# Editing a helical minibinder against the copper chaperone PCu(A)C

The target, PCu(A)C from Paracoccaceae: MKRLLTAALCLATTPAFAGGITIDDAYARASRPGAPTGAMFMAITNTAETADRLIGAASPVAQMVELHTHIEADGIMRMRPIEGGIEVQAGQTHMLQRGGDHVMLMGVTETLENGDVVPLVLTFEQAGEVELEVVVDNDREQGHGN

The starting minibinder, 79 residues long: QEFRDFLRSLKFQFYLAYFLEDTYDYYAERIKSMSKEERRRIRREARAFFDFLIRIYANNPGFRDYLAAFKAAFLKLLQ

Structure prediction before any mutation:
Amino acid sequence: MKRLLTAALCLATTPAFAGGITIDDAYARASRPGAPTGAMFMAITNTAETADRLIGAASPVAQMVELHTHIEADGIMRMRPIEGGIEVQAGQTHMLQRGGDHVMLMGVTETLENGDVVPLVLTFEQAGEVELEVVVDNDREQGHGN
Amino acid sequence: QEFRDFLRSLKFQFYLAYFLEDTYDYYAERIKSMSKEERRRIRREARAFFDFLIRIYANNPGFRDYLAAFKAAFLKLLQ
């Protein structure tokens, strides 16, 4: 009965949990068909009593993964690395969404198709590493833009 | 020499590809609201820009071919 407990554990996990960090509604989107890029979006909630900070991300499907934001300056939209990380105040839910902060996937080596599951590790200053599985949803329309 | 090495770096190529794909999505969302004159202007500027980039990457066939394919798709979007 050795395999039964292992399978149940894998199926019963929350999307992500560590040190008061909860990740909800995570999805990945590939760029144009055949493009070597993609992005991930999610809701990050910090239920701890102190602030935390997302400082890194990694996934085996991409050669480089970074935290980025879109900034409008003088009427020009620019993508900028978030070198200092993303602060999430105690009790705050912070959105990673299209047109804002997001996880940028670069050097994606295999096509990301709807329904594929992509492993992601997020690194928080206080909570440490948060592991999750992110579904690819290239048709997502509501809530996170297009 | 150092500038040319940067342009050829794998990291720069990753950023450039991501920037191009984000730009494609930007215009794909806005194409219906763009005038014919604006589309023609952007096509001219884009063609010149990509012809320049493709020459820079002449000795990197993989990335050069990506740039050529992107150029074609982008110009078609703005027709």

Every structure and binding effect described here comes from calculation rather than experiment.

The site is a set of target strands carrying Met64, Met79, Met104 and Met106, whose flexible, nonpolar side chains make an accommodating surface for hydrophobic packing. Polar target residues, including Glu66, His68 and His70, lie among them. Nearby target loops contribute Arg98 and the stretch from Ser31 to Pro36.

The starting binder lays helix 2 across this surface. Its Lys11, Phe14, Tyr15, Tyr18 and Phe19 cover the methionines, its Glu21 and Tyr24 meet target Arg32, and its Glu29 pairs with target Arg98. From helix 4, binder Tyr66 rests on target Pro36.

## Round 1: Tyr18Ala, Phe19Lys, Glu21Ile and Ala73Gln

Together, these edits give a large predicted loss against the starting design. Binder Tyr18 had packed against target Thr37, Met79 and Met104 and hydrogen-bonded to His102, while binder Phe19 lay on target Met79 and binder Glu21 formed a salt bridge with target Arg32. The variant cannot be placed reliably. Stripping away aromatic surface and a charge pair at once is a plausible cause, though no edit can be singled out.

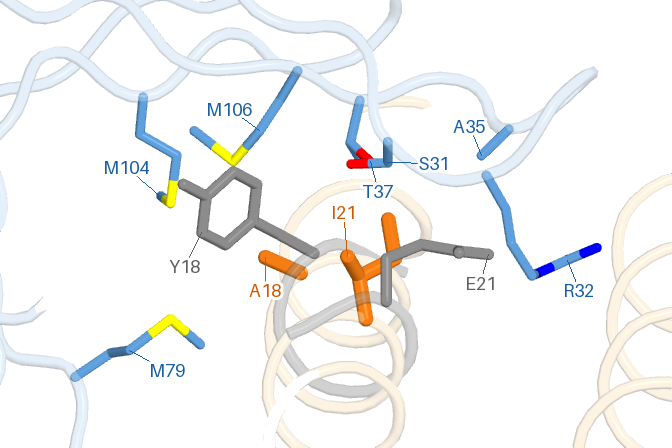
Tyr18Ala and Glu21Ile are laid onto the earlier pose, with old side chains gray, new ones orange, and target residues including Arg32, Met79 and Met104 blue. These views use one predicted model apiece and draw its polar contacts as dashes; the text follows the consensus of the predictions, so the two can differ.

## Round 2: Phe19Leu, Asp22Pro, Glu29Ala and Phe70Tyr

This set also brings a large predicted loss, with no dependable bound pose. Glu29Ala removes the partner of target Arg98, and Phe19Leu shrinks the side chain on target Met79. Binder Asp22 and Phe70 had only grazed target His70 and Arg32, respectively. Proline, however, lacks the backbone NH that a helix uses for hydrogen bonding, so Asp22Pro may distort the main binding helix.

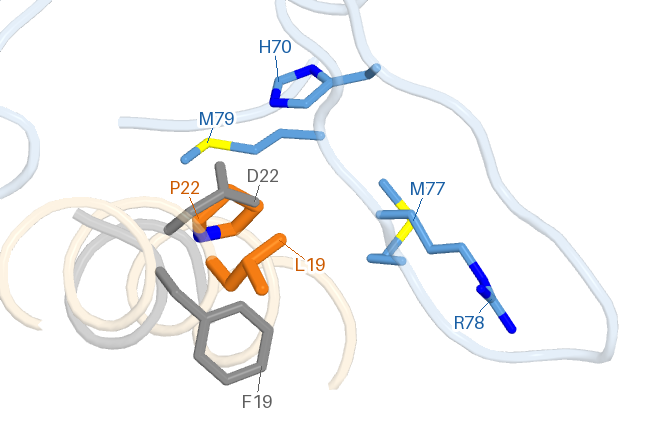
Asp22Pro and Phe19Leu are shown with target His70, Met77, Arg78 and Met79.

## Round 3: Tyr24Arg

Tyr24Arg alone produces a large predicted loss. The tyrosine had packed against target Arg32, and with arginine in its place the binder finds no convincing pose. An aromatic ring is a good neighbour for a flat, positive guanidinium group, so the edit probably trades favourable packing for repulsion. The starting design remains the running best.

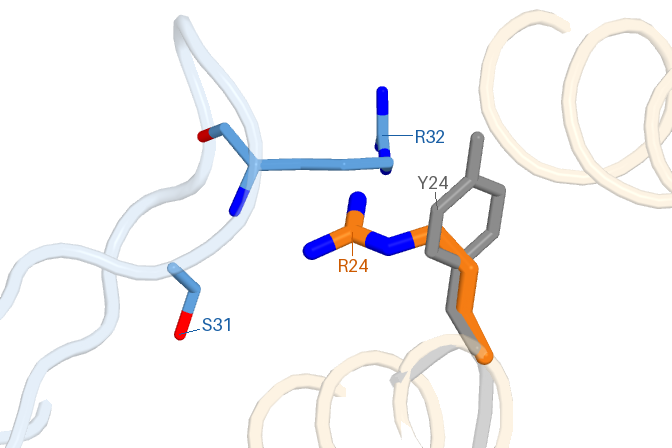
Tyr24Arg is overlaid on the earlier pose beside target Ser31 and Arg32.

## Round 4: Leu7Glu

Leu7Glu gives a predicted gain and becomes part of the running best. The position lies in binder helix 1, where neither leucine nor glutamate keeps steady contact with the target, so its contacts do not explain the result.

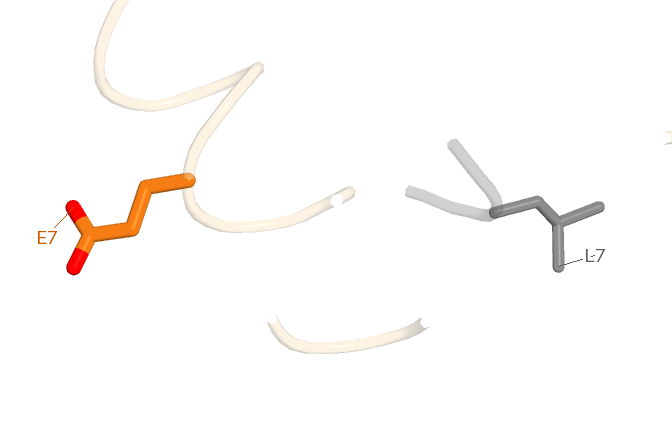
Leu7Glu is shown with the old binder laid onto the new pose and no target residue near enough to draw.

## Round 5: Lys11Leu, Phe14Met, Tyr18Arg and Glu29Leu

The combination is a predicted loss and is set aside. In the running best, binder Lys11 and Glu29 form salt bridges with target Glu66 and Arg98, respectively, and leucine can maintain neither. Binder Phe14 covers target Pro36, Met64, Met106 and Gly107, while Tyr18Arg introduces a charge where a ring lay on methionines. Any of these changes could contribute, but the new pose is too uncertain to interpret.

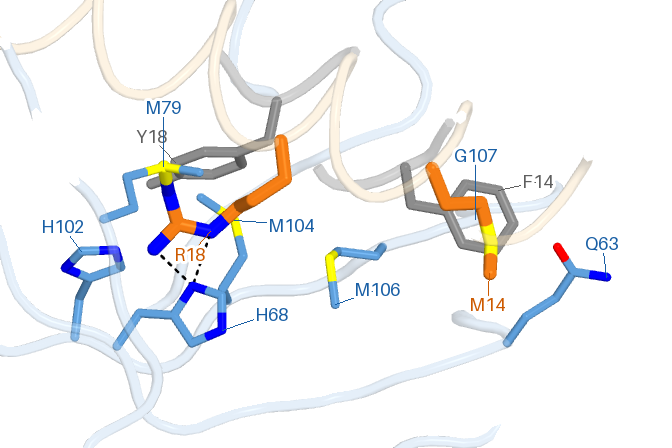
Tyr18Arg and Phe14Met appear with target residues including Met79, His102, Met104 and Met106.

## Round 6: Tyr66Leu and Phe70Glu

A large predicted loss follows this pair of edits in helix 4. Binder Tyr66 had rested on target Ala35 and Pro36, and binder Phe70 on target Arg32. Glutamate might seem a natural partner for that arginine, yet no reliable complex emerges. This suggests that nonpolar packing against the loop matters, although the pair does not reveal which position matters more.

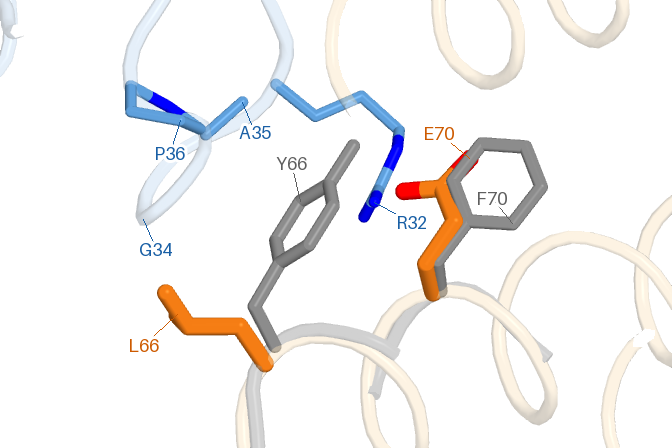
Tyr66Leu and Phe70Glu are laid onto the earlier pose by target Arg32, Gly34, Ala35 and Pro36.

## Round 7: Tyr15Thr, Tyr18Ser, Arg30Ser and Phe70Asp

The result is a large predicted loss, and the binder's placement is unresolved. Binder Tyr15 had hydrogen-bonded to target Glu66 and packed against His68, Met104 and Met106. Putting small polar residues in place of both tyrosines probably leaves much of the methionine surface uncovered. The binder also gives up the Phe70 ring on target Arg32, whereas its Arg30 had hardly reached target Asn146.

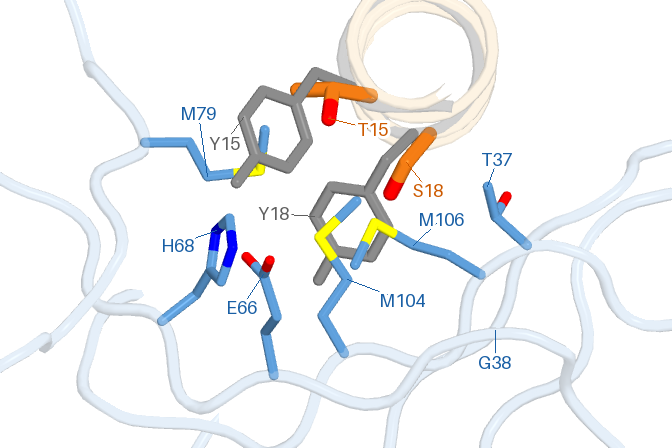
Tyr18Ser and Tyr15Thr are superposed on the earlier pose near target Glu66, His68, Met79, Met104 and Met106.

## Round 8: Lys11Leu

On its own, Lys11Leu is a predicted loss, so lysine stays. Leucine still packs against target Met64 but cannot form the salt bridge to target Glu66. Elsewhere, binder Asp22 gains contact with target His70, while some packing on target Ala35, Pro36 and Thr37 disappears. Lysine likely suits this spot because it offers a hydrocarbon stem to the methionine and a charged tip to the polar surroundings.

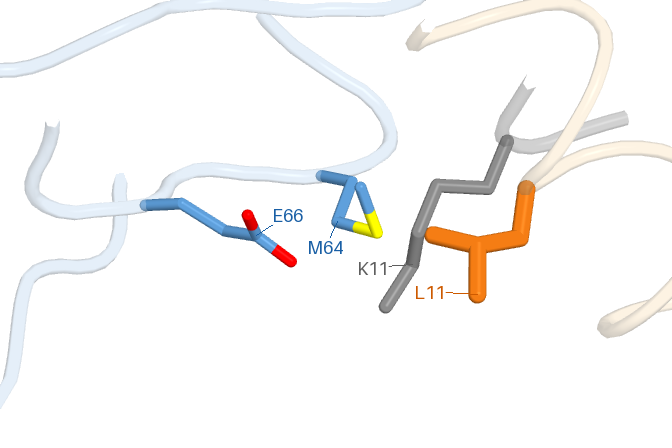
Lys11Leu is shown beside target Met64 and Glu66.

## Round 9: Ala28Arg and Phe70Ile

These edits yield a predicted gain, and both are carried forward. Binder Ala28 had no lasting contact, whereas Arg28 reaches the backbone of target Ser31 with a hydrogen bond, despite approaching the positive target Arg29. Binder Ile70 preserves the packing on target Arg32, so that contact does not require a ring.

Nearby, binder Glu21 now hydrogen-bonds to target Ser31 and packs on Pro36, which binder Phe14 and Ala17 release. A better fit around this loop may account for the gain, but the two edits are not tested separately.

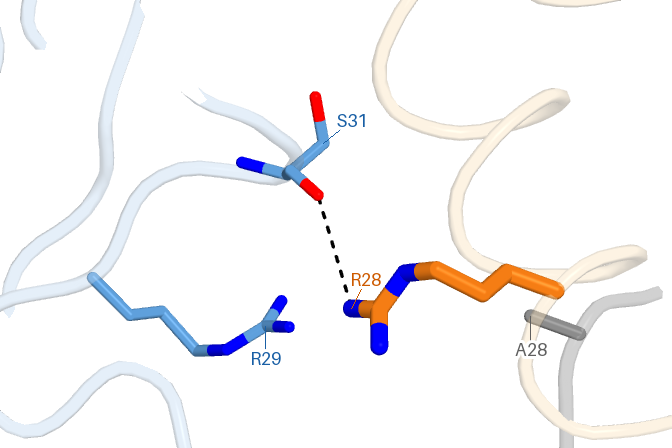
Ala28Arg is drawn with target Arg29 and Ser31.

## Round 10: Lys11Arg, Glu21Ala, Asp22Glu and Arg28Ala

Here the outcome is a large predicted loss, with a shift in pose. Binder Arg11 keeps the contacts that lysine made, and Glu22, like aspartate, only brushes target His70. Binder Ala21, however, loses the salt bridge to target Arg32 and the hydrogen bond to Ser31, and binder Ala28 no longer reaches the loop. The salt bridges from binder Asp25 to target Arg29 and from binder Glu29 to target Arg98 also go. The unravelling of this polar network is the likeliest explanation.

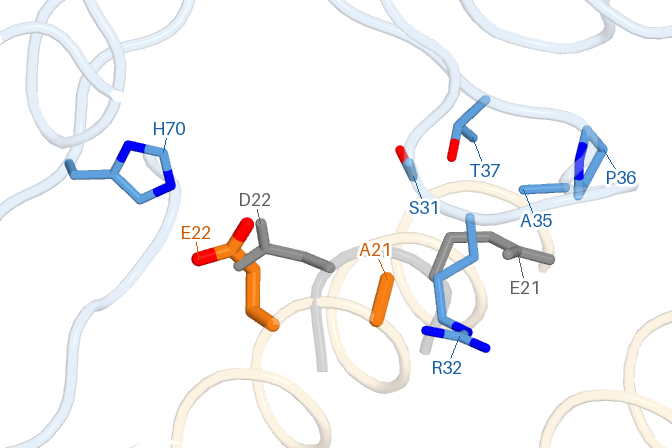
Glu21Ala and Asp22Glu appear with target residues including Ser31, Arg32, Pro36 and His70.

## Round 11: Tyr18Leu and Ile70Tyr

The pair causes a large predicted loss. Binder Leu18 still lies on target Met79 and Met104 but gives up the contact with Thr37 and the hydrogen bond to His102. Binder Tyr70 only skims target Arg32, where isoleucine had packed. The pose shifts, and binder Glu21 loses its hydrogen bond to target Ser31. Either new side chain could fit poorly, so the result does not establish a need for tyrosine at position 18.

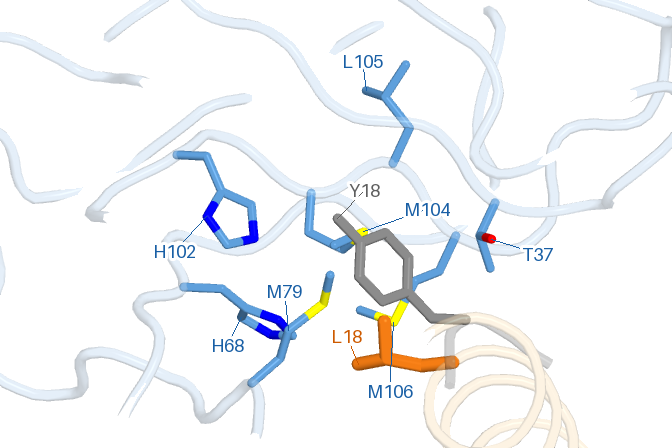
Tyr18Leu is shown among target residues including Thr37, Met79, His102 and Met104.

## Round 12: Phe14Trp, Tyr18Trp, Glu21Asp and Tyr66Gln

This set leads to a large predicted loss and no trustworthy pose. Binder Phe14 and Tyr18 already lay against the target methionines, where tryptophans may be too bulky. Glu21Asp keeps the charge but shortens its reach toward target Arg32, and Tyr66Gln takes the ring off target Pro36. Their individual costs cannot be separated.

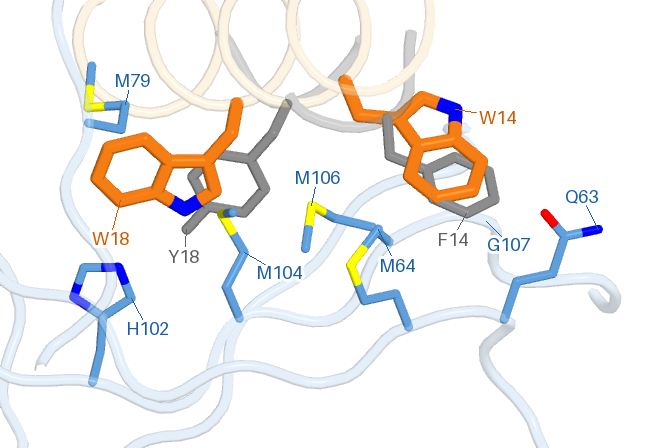
Tyr18Trp and Phe14Trp are drawn with target residues including Met64, Met79, Met104 and Met106.

## Round 13: Ala17Thr, Phe19Leu, Glu21Ile and Glu29Gln

Again there is a large predicted loss, with the binding geometry left uncertain. Binder Ala17 and Phe19 had made only glancing contacts, but Glu21 and Glu29 had paired with target Arg32 and Arg98. Neutralizing both acids is a reasonable suspect. Threonine and isoleucine also branch close to the backbone, which tends to destabilize a helix.

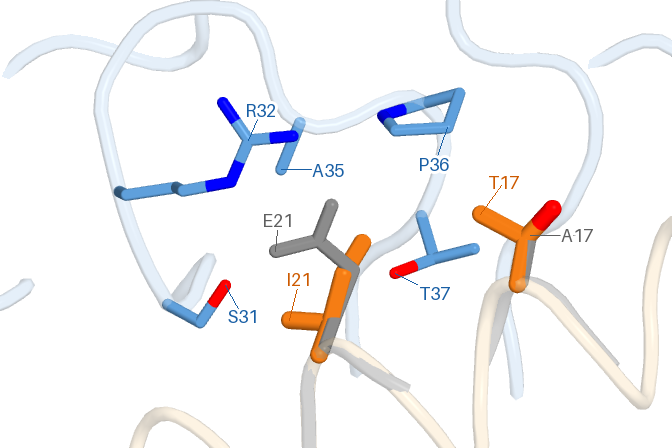
Glu21Ile and Ala17Thr are laid onto the earlier pose beside target Ser31, Arg32, Ala35, Pro36 and Thr37.

## Round 14: Leu10Lys and Tyr18Val

A predicted gain makes this variant the running best. Binder Val18 packs on target Met79, Met104 and Met106, without tyrosine's hydrogen bond to target His102. Binder Lys10 just grazes target Gln63, where leucine had no steady contact. Binder Tyr15 picks up target Pro81, while binder Lys11 loses its salt bridge to target Glu66 and binder Glu21 its hydrogen bond to target Ser31.

Those polar links are evidently dispensable in this setting. A compact valine may let the helix settle more comfortably on the methionines, although Lys10 could share the credit.

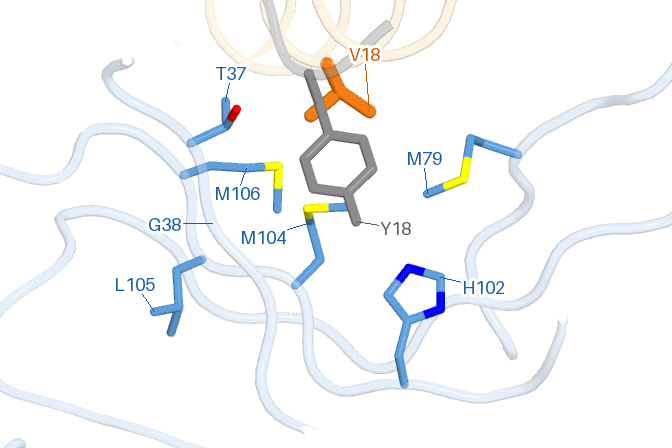
Tyr18Val appears with target residues including Met79, His102, Met104 and Met106.

## Round 15: Asp22Phe, Asp25Glu, Tyr26Gln and Ala69Gln

These edits bring a predicted gain, and all are kept. Binder Asp22 had packed only on target Met79, whereas Phe22 spreads across target His70, Met77, Arg78 and Met79, a patch that plausibly suits a ring better than a short acid. Binder Glu25 forms a salt bridge with target Arg98, where aspartate had merely brushed target Ser31. Binder Gln26 hydrogen-bonds to the backbone of target Met77 from a position that had no steady contact.

Binder position 69 stays off the interface, Val18 lets go of target Met79, and binder Arg28 no longer sits close to target Arg29. The broader packing is an attractive explanation, but no variant isolates it.

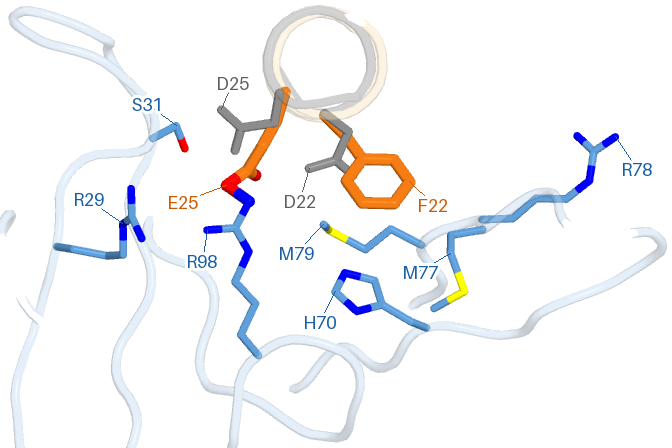
Asp22Phe and Asp25Glu are shown with target residues including His70, Met77, Met79 and Arg98.

## Round 16: Gly62Glu

Gly62Glu leaves predicted binding about the same and is not adopted. Neither residue at this position in binder helix 4 makes a persistent target contact, which fits the neutral result.

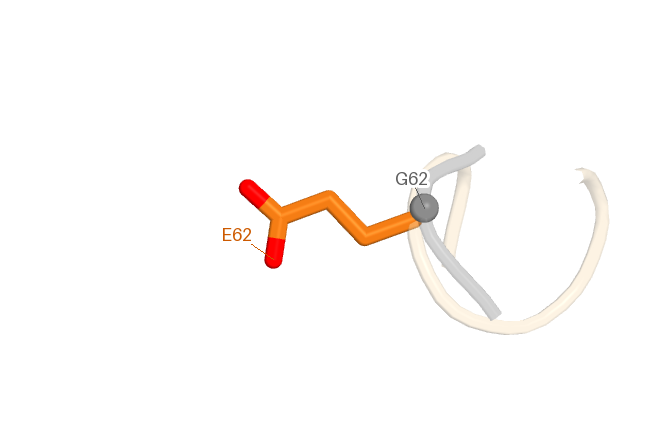
Gly62Glu is shown with no target residue close enough to draw.

## Round 17: Glu25Asp

Glu25Asp makes essentially no predicted difference, and the running best keeps glutamate. The shorter aspartate loses the salt bridge to target Arg98 and finds no steady replacement. That bridge therefore seems to add little, and the gain in round 15 probably comes from among the other edits.

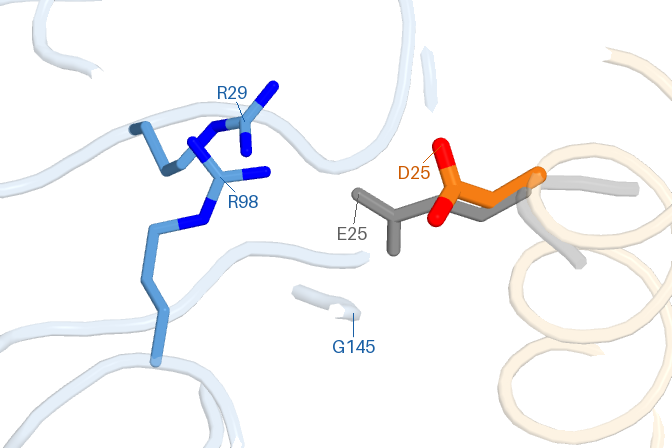
Glu25Asp is drawn with target Arg29, Arg98 and Gly145.

## The final design and what the target favors

The overall best is the design from round 15: QEFRDFERSKKFQFYLAVFLEFTYEQYRERIKSMSKEERRRIRREARAFFDFLIRIYANNPGFRDYLAQIKAAFLKLLQ

It carries Leu7Glu, Leu10Lys, Tyr18Val, Asp22Phe, Asp25Glu, Tyr26Gln, Ala28Arg, Ala69Gln and Phe70Ile. Together they give a large predicted gain over the start, with a confidently modelled interface.

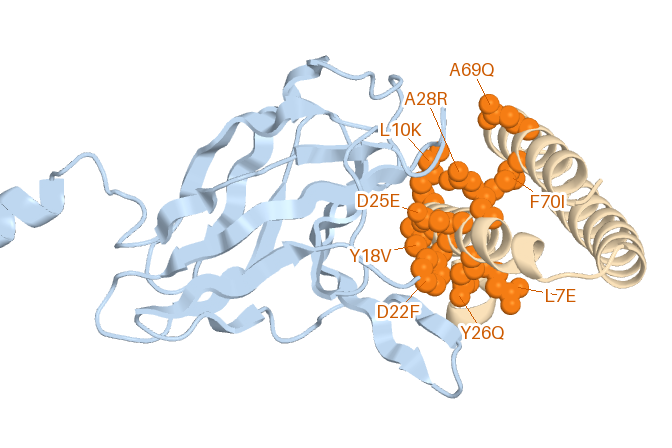
The final complex is shown with the target pale blue, the binder pale orange and the side chains that differ from the start as orange spheres.

The predictions favor a helix that covers the target's methionines with nonpolar side chains of suitable shape. Binder Phe14 and Tyr15 lie on target Met64 and Met106, with the tyrosine also hydrogen-bonding to target Glu66. A compact binder Val18 sits on target Met104 and Met106, and an aromatic binder Phe22 extends the cover to target Met77 and Met79. Alongside these, binder position 11 does better with lysine than leucine, and Gln26 offers a hydrogen bond to the target backbone.

Around target Arg32, the favored arrangement is binder Glu21 for charge, Tyr24 for aromatic packing and a hydrophobic residue such as isoleucine at position 70, with binder Tyr66 on nearby target Pro36. The acid at binder position 25 can be long or short.

The clearest thing to avoid is arginine at binder position 24. Grouped edits give less direct warnings against replacing Glu21, putting proline in helix 2, placing an acid at position 70, or facing the methionines with charged, small polar or oversized side chains. Overall, the predictions favor well-fitted packing on the strands together with a hold on the Arg32 loop, and they tolerate the loss of some individual polar contacts when both are maintained.